Designing a minibinder against a Bacteroidales HAD family phosphatase

The surface we are looking at belongs to a HAD family phosphatase from Bacteroidales. It combines helices rich in hydrophobic side chains with neighbouring loops that carry several acidic ones, and our 67-residue minibinder lay across both. Every structure and every effect on binding you will hear about was computed, not measured.

Here is the target: MRTDIDAVFTDFGGVLLHLDFERCFDTFHRLGAETPKEILFKSPEFVRLMRNLETGQIDDDDFFNGLRDLLHIRADNTQMRSAWNTIIGTVPEYKLKVIREIRRHHRLYMVSNTNAPHFDYTRQTLFRGEGLTVDDYFDKLYLSHEIHAVKPEEEFYLKILNDSGENPSRSIFLDDLPANIQGAEKAGFKAYLIDPEEDLRKKITEILA

And here is the starting binder: MENMSIEELLEKAPEADEEELVEIIYLILKRLGVKTTKEQIRRLKKRLKVKPSKTAVYFIVFYVFYF

Predicted starting complex, target first:
Amino acid sequence: MRTDIDAVFTDFGGVLLHLDFERCFDTFHRLGAETPKEILFKSPEFVRLMRNLETGQIDDDDFFNGLRDLLHIRADNTQMRSAWNTIIGTVPEYKLKVIREIRRHHRLYMVSNTNAPHFDYTRQTLFRGEGLTVDDYFDKLYLSHEIHAVKPEEEFYLKILNDSGENPSRSIFLDDLPANIQGAEKAGFKAYLIDPEEDLRKKITEILA
Amino acid sequence: MENMSIEELLEKAPEADEEELVEIIYLILKRLGVKTTKEQIRRLKKRLKVKPSKTAVYFIVFYVFYF
């Protein structure tokens, strides 16, 4: 294991978590949204709703009320929440073993652009084996809706470094998006781009050898 | 394609070759206010192994925009 690294900051979605976009859009379609992808991606209002949710500036009900209006469907907020959360897939068992092994030698942090309904669902349903929770796997979770900042904006990296007290030059940053990696590099991290389809165990072994 | 609407770009996607698909996605993301580069989109398209289609555009745009 490397002796020049104290901490690892890892993205969640795409790196650890499988996201099932087709299931989510199919579910909204079954609730009556005839062409959910086209409606949402043409809408500046959806972009604003997502950014506000992602930064914690609106609550769940405000988001689902806005999303329901955009999709022109009659679902209640229980149905909207359930549909929204169908994007949350699984974390493969081997990846759970990988991050536990990282944490035996390094402090481990999650760094995620996410939102309250998705992460509430994650806490309820993922990382639950052996009587554990997501909070047992990480030294801290840095979630965009809780810290009110998003990757790749400089503010995000400054907030997590200030809160954690970690030295960025002794810290690894893992993400599947190049812009987020570039932001981490500008903040002084040793950043590595992760391909969601590659063997994370082999990649982590290479990075930390 | 720089003057095409998002809808016109989407309609062109099924007939696009690999580089045209990258250009279509780049232009859509630019109009949506997402800072990115064509090289980032090429890597993502190759990584996700998507074929020219409207669904491929929707998937990549949403993935890049929100994750």

At the outset, the binder's fourth helix laid aromatic side chains against target Phe21, Phe41 and their neighbours. From its third helix, Arg47 made a salt bridge with target Asp176, and from its first, Glu7 made one with target Lys42.

Design 1. We began with F62M, and the predicted interface was worse than the starting one. Binder Phe62, in the fourth helix, had nestled among target Phe21, Phe41 and Phe46. With methionine there was no reliable pose, so I can only suggest that a flexible chain replaced the ring poorly.

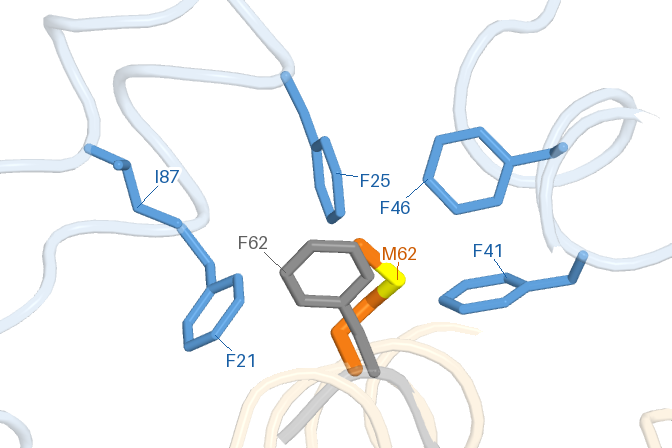
F62M beside target Phe21, Phe41 and Phe46, with the old side chain in gray, the new one in orange and target residues in blue. Throughout, dashed lines are the polar contacts of just the one model drawn; a bond that most other predictions lack is treated as absent in the text.

Design 2. Relative to the start, Q40F, R47Y and Y58F together made a poorer predicted binder. Binder Gln40 had touched target Pro178, Arg47 had paired with target Asp176, and Tyr58 had rested on target Lys37 and Phe41. Losing the salt bridge is a plausible cause, but the mutations came together and their placement was uncertain.

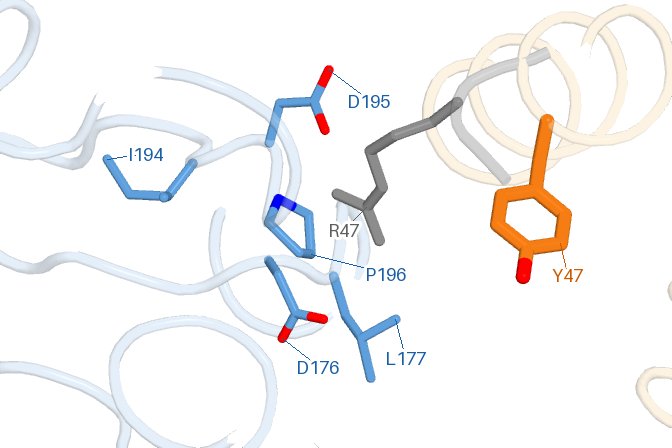
R47Y, laid onto the earlier design's pose, near target Asp176, Ile194, Asp195 and Pro196.

Design 3. Following F65N, the binder was expected to bind less tightly. Its Phe65, late in the fourth helix, had covered target Val47. The variant could not be placed with confidence, but a small polar amide presumably suited that hydrophobic spot less well.

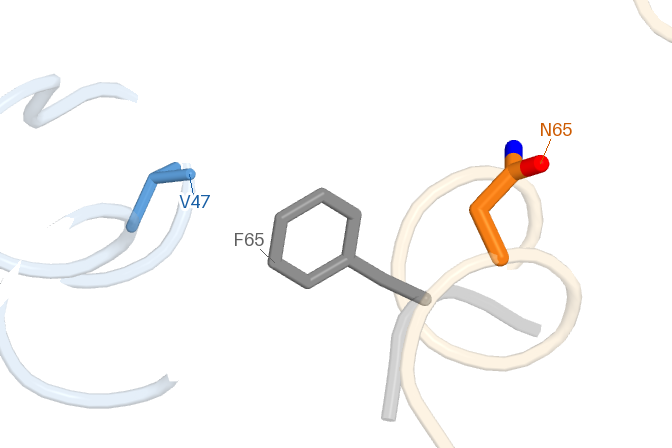
F65N beside target Val47.

Design 4. With F67I, predicted engagement with the target was impaired. The binder's terminal Phe67 had lain against target Leu19, Phe21 and Ile87. Isoleucine kept the hydrophobic character but perhaps lacked the reach, although there was no dependable pose to check.

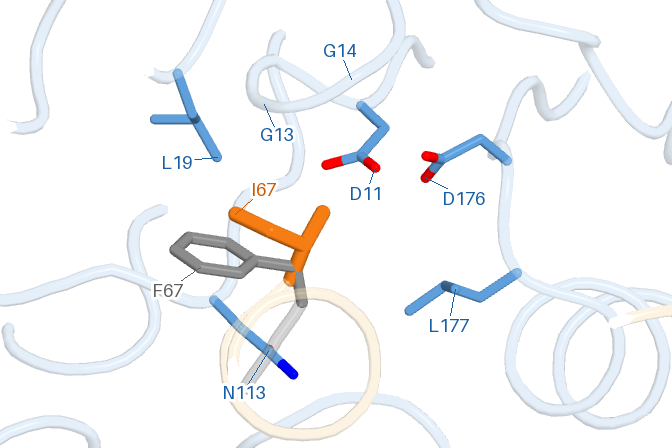
F67I near target Gly13, Leu19, Asn113 and Leu177.

Design 5. The modelled interface for F62Y was worse than that of the start. Tyrosine added only a hydroxyl to the ring that had sat among the target's phenylalanines. That group may have been awkward to bury, though its position remained unresolved.

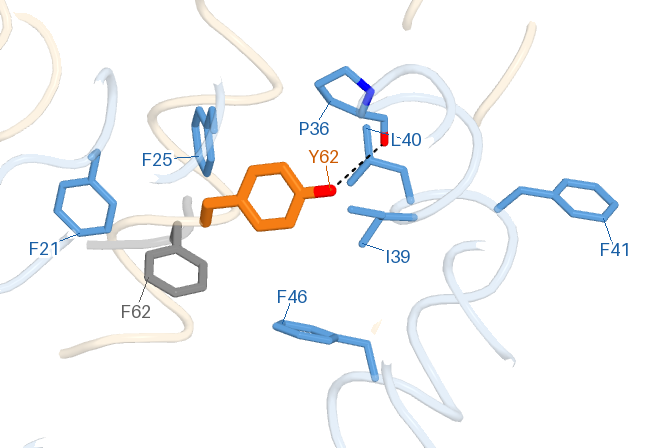
F62Y among target Phe21, Phe25, Phe41 and Phe46.

Design 6. Relative to the start, L32Y made a roughly equivalent binder in the prediction. Leu32, in the binder's second helix, had only grazed target Phe41. Tyrosine hydrogen-bonded to that residue's backbone and leaned on target Val47, yet the new contacts brought no clear benefit. The start remained the best design so far.

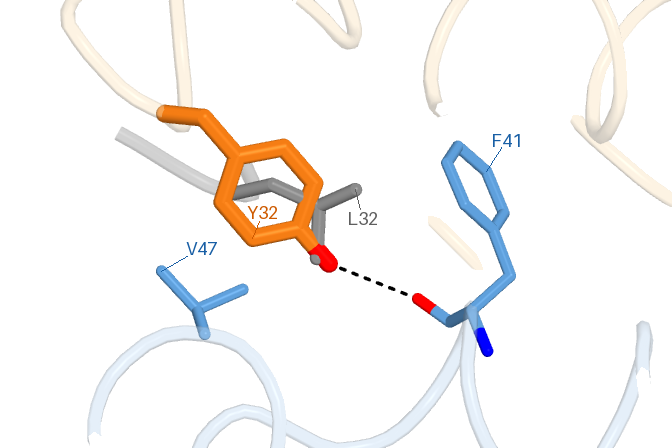
L32Y with target Phe41 and Val47.

Design 7. Following R43W, K46R and Y66F, the binder was predicted to bind far more tightly. In its third helix, Arg43 had merely brushed target Leu193, whereas tryptophan spread over Pro178, Leu193 and Asp195 and hydrogen-bonded to the Asp176 backbone. Binder position 46 made no lasting contact either way. In the fourth helix, Tyr66 had skimmed the surface, whereas phenylalanine settled among target Phe21, Met50, Trp84, Ile87 and His118. Better burial of either ring could explain the gain, but we cannot divide the credit. All three mutations were carried forward.

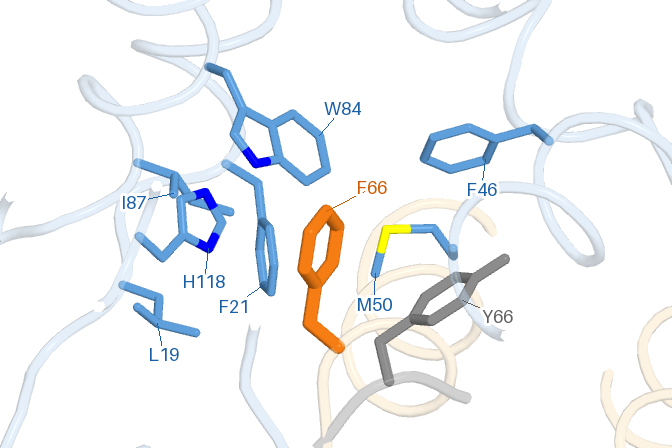
Y66F among target Phe21, Met50, Trp84, Ile87 and His118.

Design 8. When this new binder took on L32R, its predicted engagement was greatly impaired. Binder Leu32 had by now been resting on target Lys42 and Pro44, and arginine exchanged that packing for a hydrogen bond to the target's Phe41 backbone. Neutral tyrosine had been tolerated earlier, so a positive charge near target Lys42 may have been the trouble.

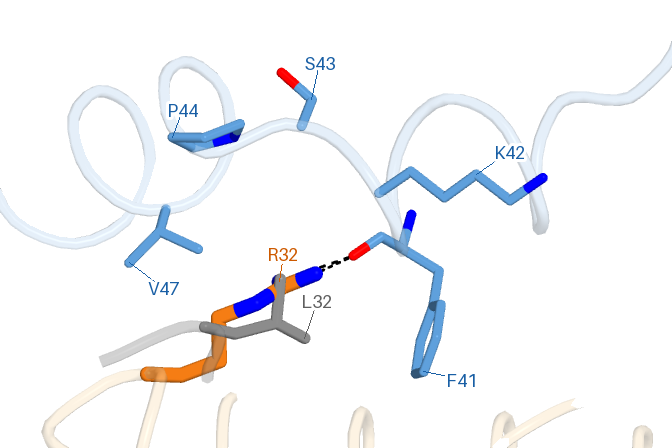
L32R beside target Phe41, Lys42 and Pro44.

Design 9. The computed interface for F59Y was far worse than that of the best design so far. Binder Phe59, in the fourth helix, had pressed on target Phe21. Tyrosine instead met target Phe25 and hydrogen-bonded to Glu22, while binder Ile28 and Leu32 lost contacts. The new bond apparently did not repay the disturbed packing.

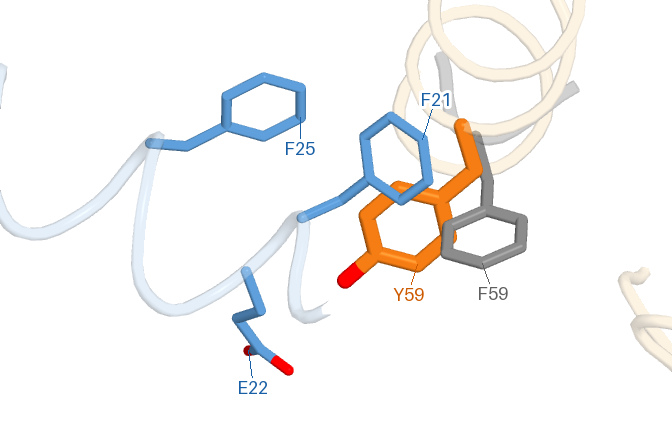
F59Y with target Phe21, Glu22 and Phe25.

Design 10. Relative to the best design so far, V34M, Y58R and F62M made a much poorer predicted binder. The binder's loop residue 34 moved from target Val47 to Arg51. Its Arg58 formed a salt bridge with target Glu38 but gave up tyrosine's contact with Lys37, and its Met62 still lay among hydrophobic target residues. Removing two rings may have been costly, although no single mutation can take the blame.

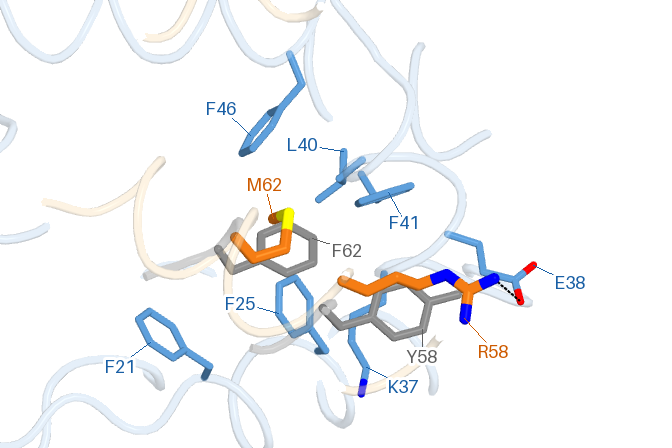
F62M and Y58R near target Phe25, Lys37, Glu38, Leu40 and Phe41.

Design 11. Following Y58I, the binder was expected to hold the target far less tightly. Its Tyr58 had spanned target Lys37, Glu38 and Phe41, whereas isoleucine touched Pro36 and Lys37. The pose shifted, and binder Glu7 lost its salt bridge to target Lys42. I would infer that the broad ring had helped seat the binder.

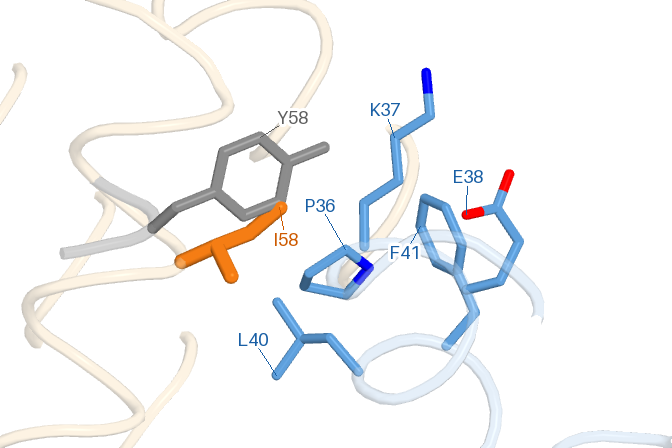
Y58I beside target Pro36, Lys37, Glu38 and Phe41.

Design 12. With E7D, E15D and L32R, modelled engagement was severely impaired. In the binder's first helix, Asp7 kept the salt bridge to target Lys42, and position 15 still had no stable contact. Binder Arg32 again bonded to the target's Phe41 backbone and did not keep leucine's contact with Pro44. Since L32R alone had been very damaging, it was the likeliest cause.

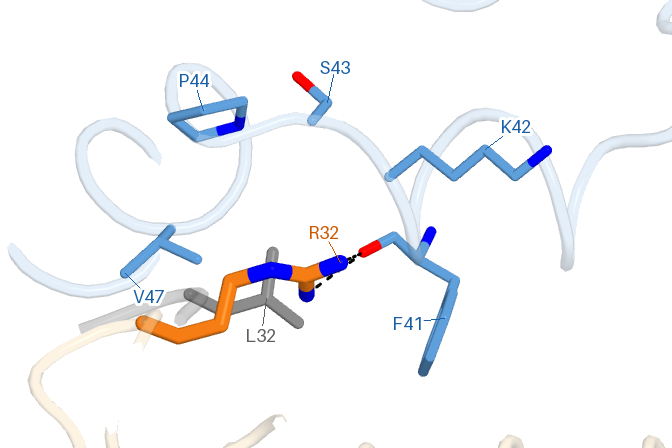
L32R near target Phe41, Lys42, Ser43 and Pro44.

Design 13. The predicted interface for L44T was far worse than that of the best design so far. Leu44, in the binder's third helix, had lain against target Leu177. No trustworthy pose emerged, but threonine is shorter, more polar and less suited to a helix, and any of those might have mattered.

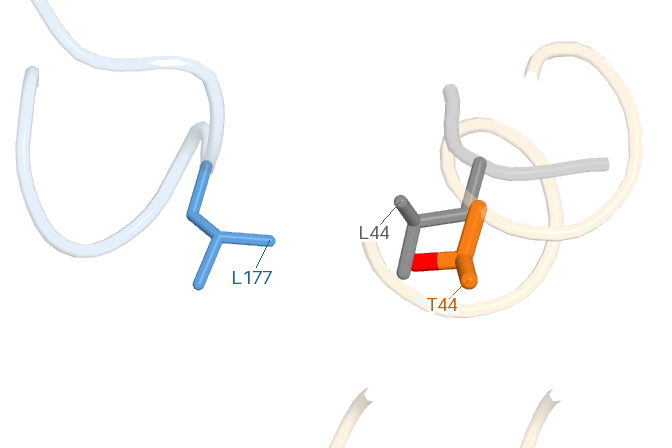
L44T beside target Leu177.

Design 14. Relative to the best design so far, F62W made a better predicted binder. Binder Phe62 had been touching target Phe25, Lys37, Leu40 and Phe41. Tryptophan let go of Phe41, added Phe21, Ile39 and Phe46, and hydrogen-bonded to the Lys37 backbone. Elsewhere, binder Tyr58 gained a hydrogen bond to target Glu38, while binder Glu7 lost its salt bridge. Perhaps the indole both filled the pocket and placed its donor well, as methionine and tyrosine could not, though those were tried in other backgrounds. This mutation was carried forward.

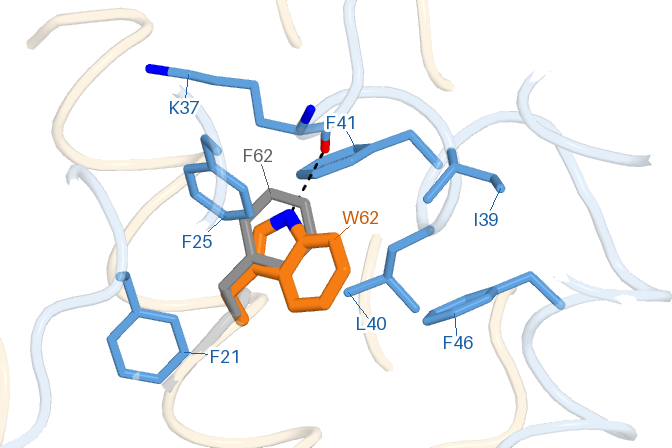
F62W among target Phe21, Phe25, Lys37, Ile39, Leu40 and Phe46.

Design 15. Following L32R, K49R and F59Y, the binder was predicted to bind much less tightly. Its residue 32 left target Leu40 to hydrogen-bond with the backbone of Phe41 and Lys42. Its loop position 49 made no persistent contact, and Tyr59 stayed on target Phe21. Meanwhile, binder Trp62 lost its hydrogen bond and its contact with target Ile39. L32R and F59Y had each fared badly alone, so either could have contributed.

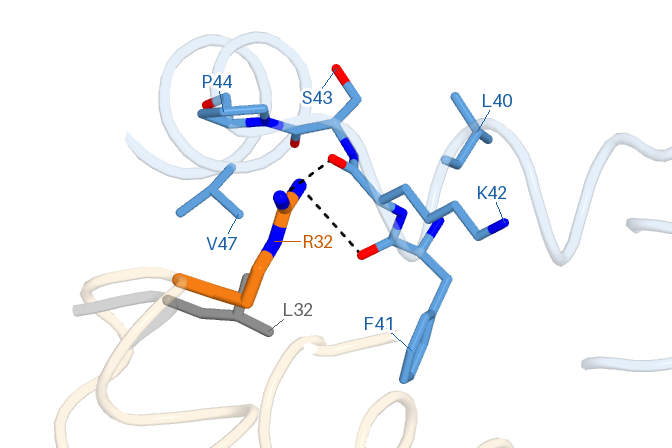
L32R with target Leu40, Phe41 and Lys42.

That left design 14 as the best overall, carrying R43W, K46R, F62W and Y66F. Its interface was confidently modelled, and it was predicted to bind far better than the start.

Here is its sequence: MENMSIEELLEKAPEADEEELVEIIYLILKRLGVKTTKEQIRWLKRRLKVKPSKTAVYFIVWYVFFF

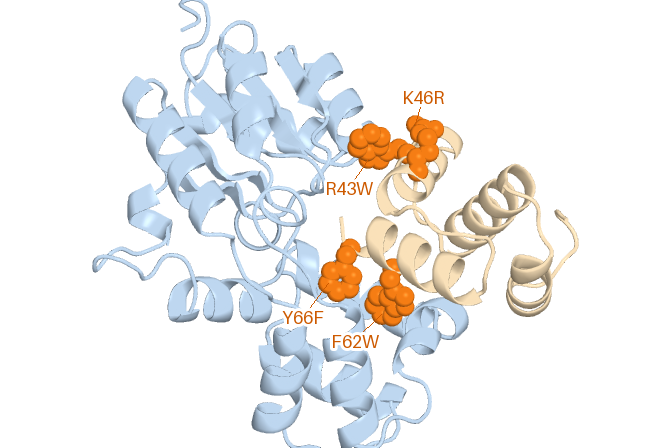
The whole final complex, with the target in pale blue, the binder in pale orange and the side chains changed by R43W, K46R, F62W and Y66F as orange spheres.

So what did this target want? The predictions favored an aromatic face along the binder's fourth helix and tail: tyrosine at 58, tryptophan at 62, and phenylalanine at 59, 65 and 67. The best design also had Phe66 against target Trp84 and Ile87, and Trp43 over target Pro178 and Leu193, though these were only tested together, along with K46R. On the third helix, the predictions favored leucine at 44 against target Leu177 and, less certainly, arginine at 47 paired with target Asp176.

They argued against arginine at binder position 32, against adding a hydroxyl at 59 or 62, and against the non-aromatic replacements tried at 58, 62, 65 and 67. A new hydrogen bond or salt bridge was not enough by itself, and the predicted gains came when polar contacts arrived together with fuller hydrophobic packing.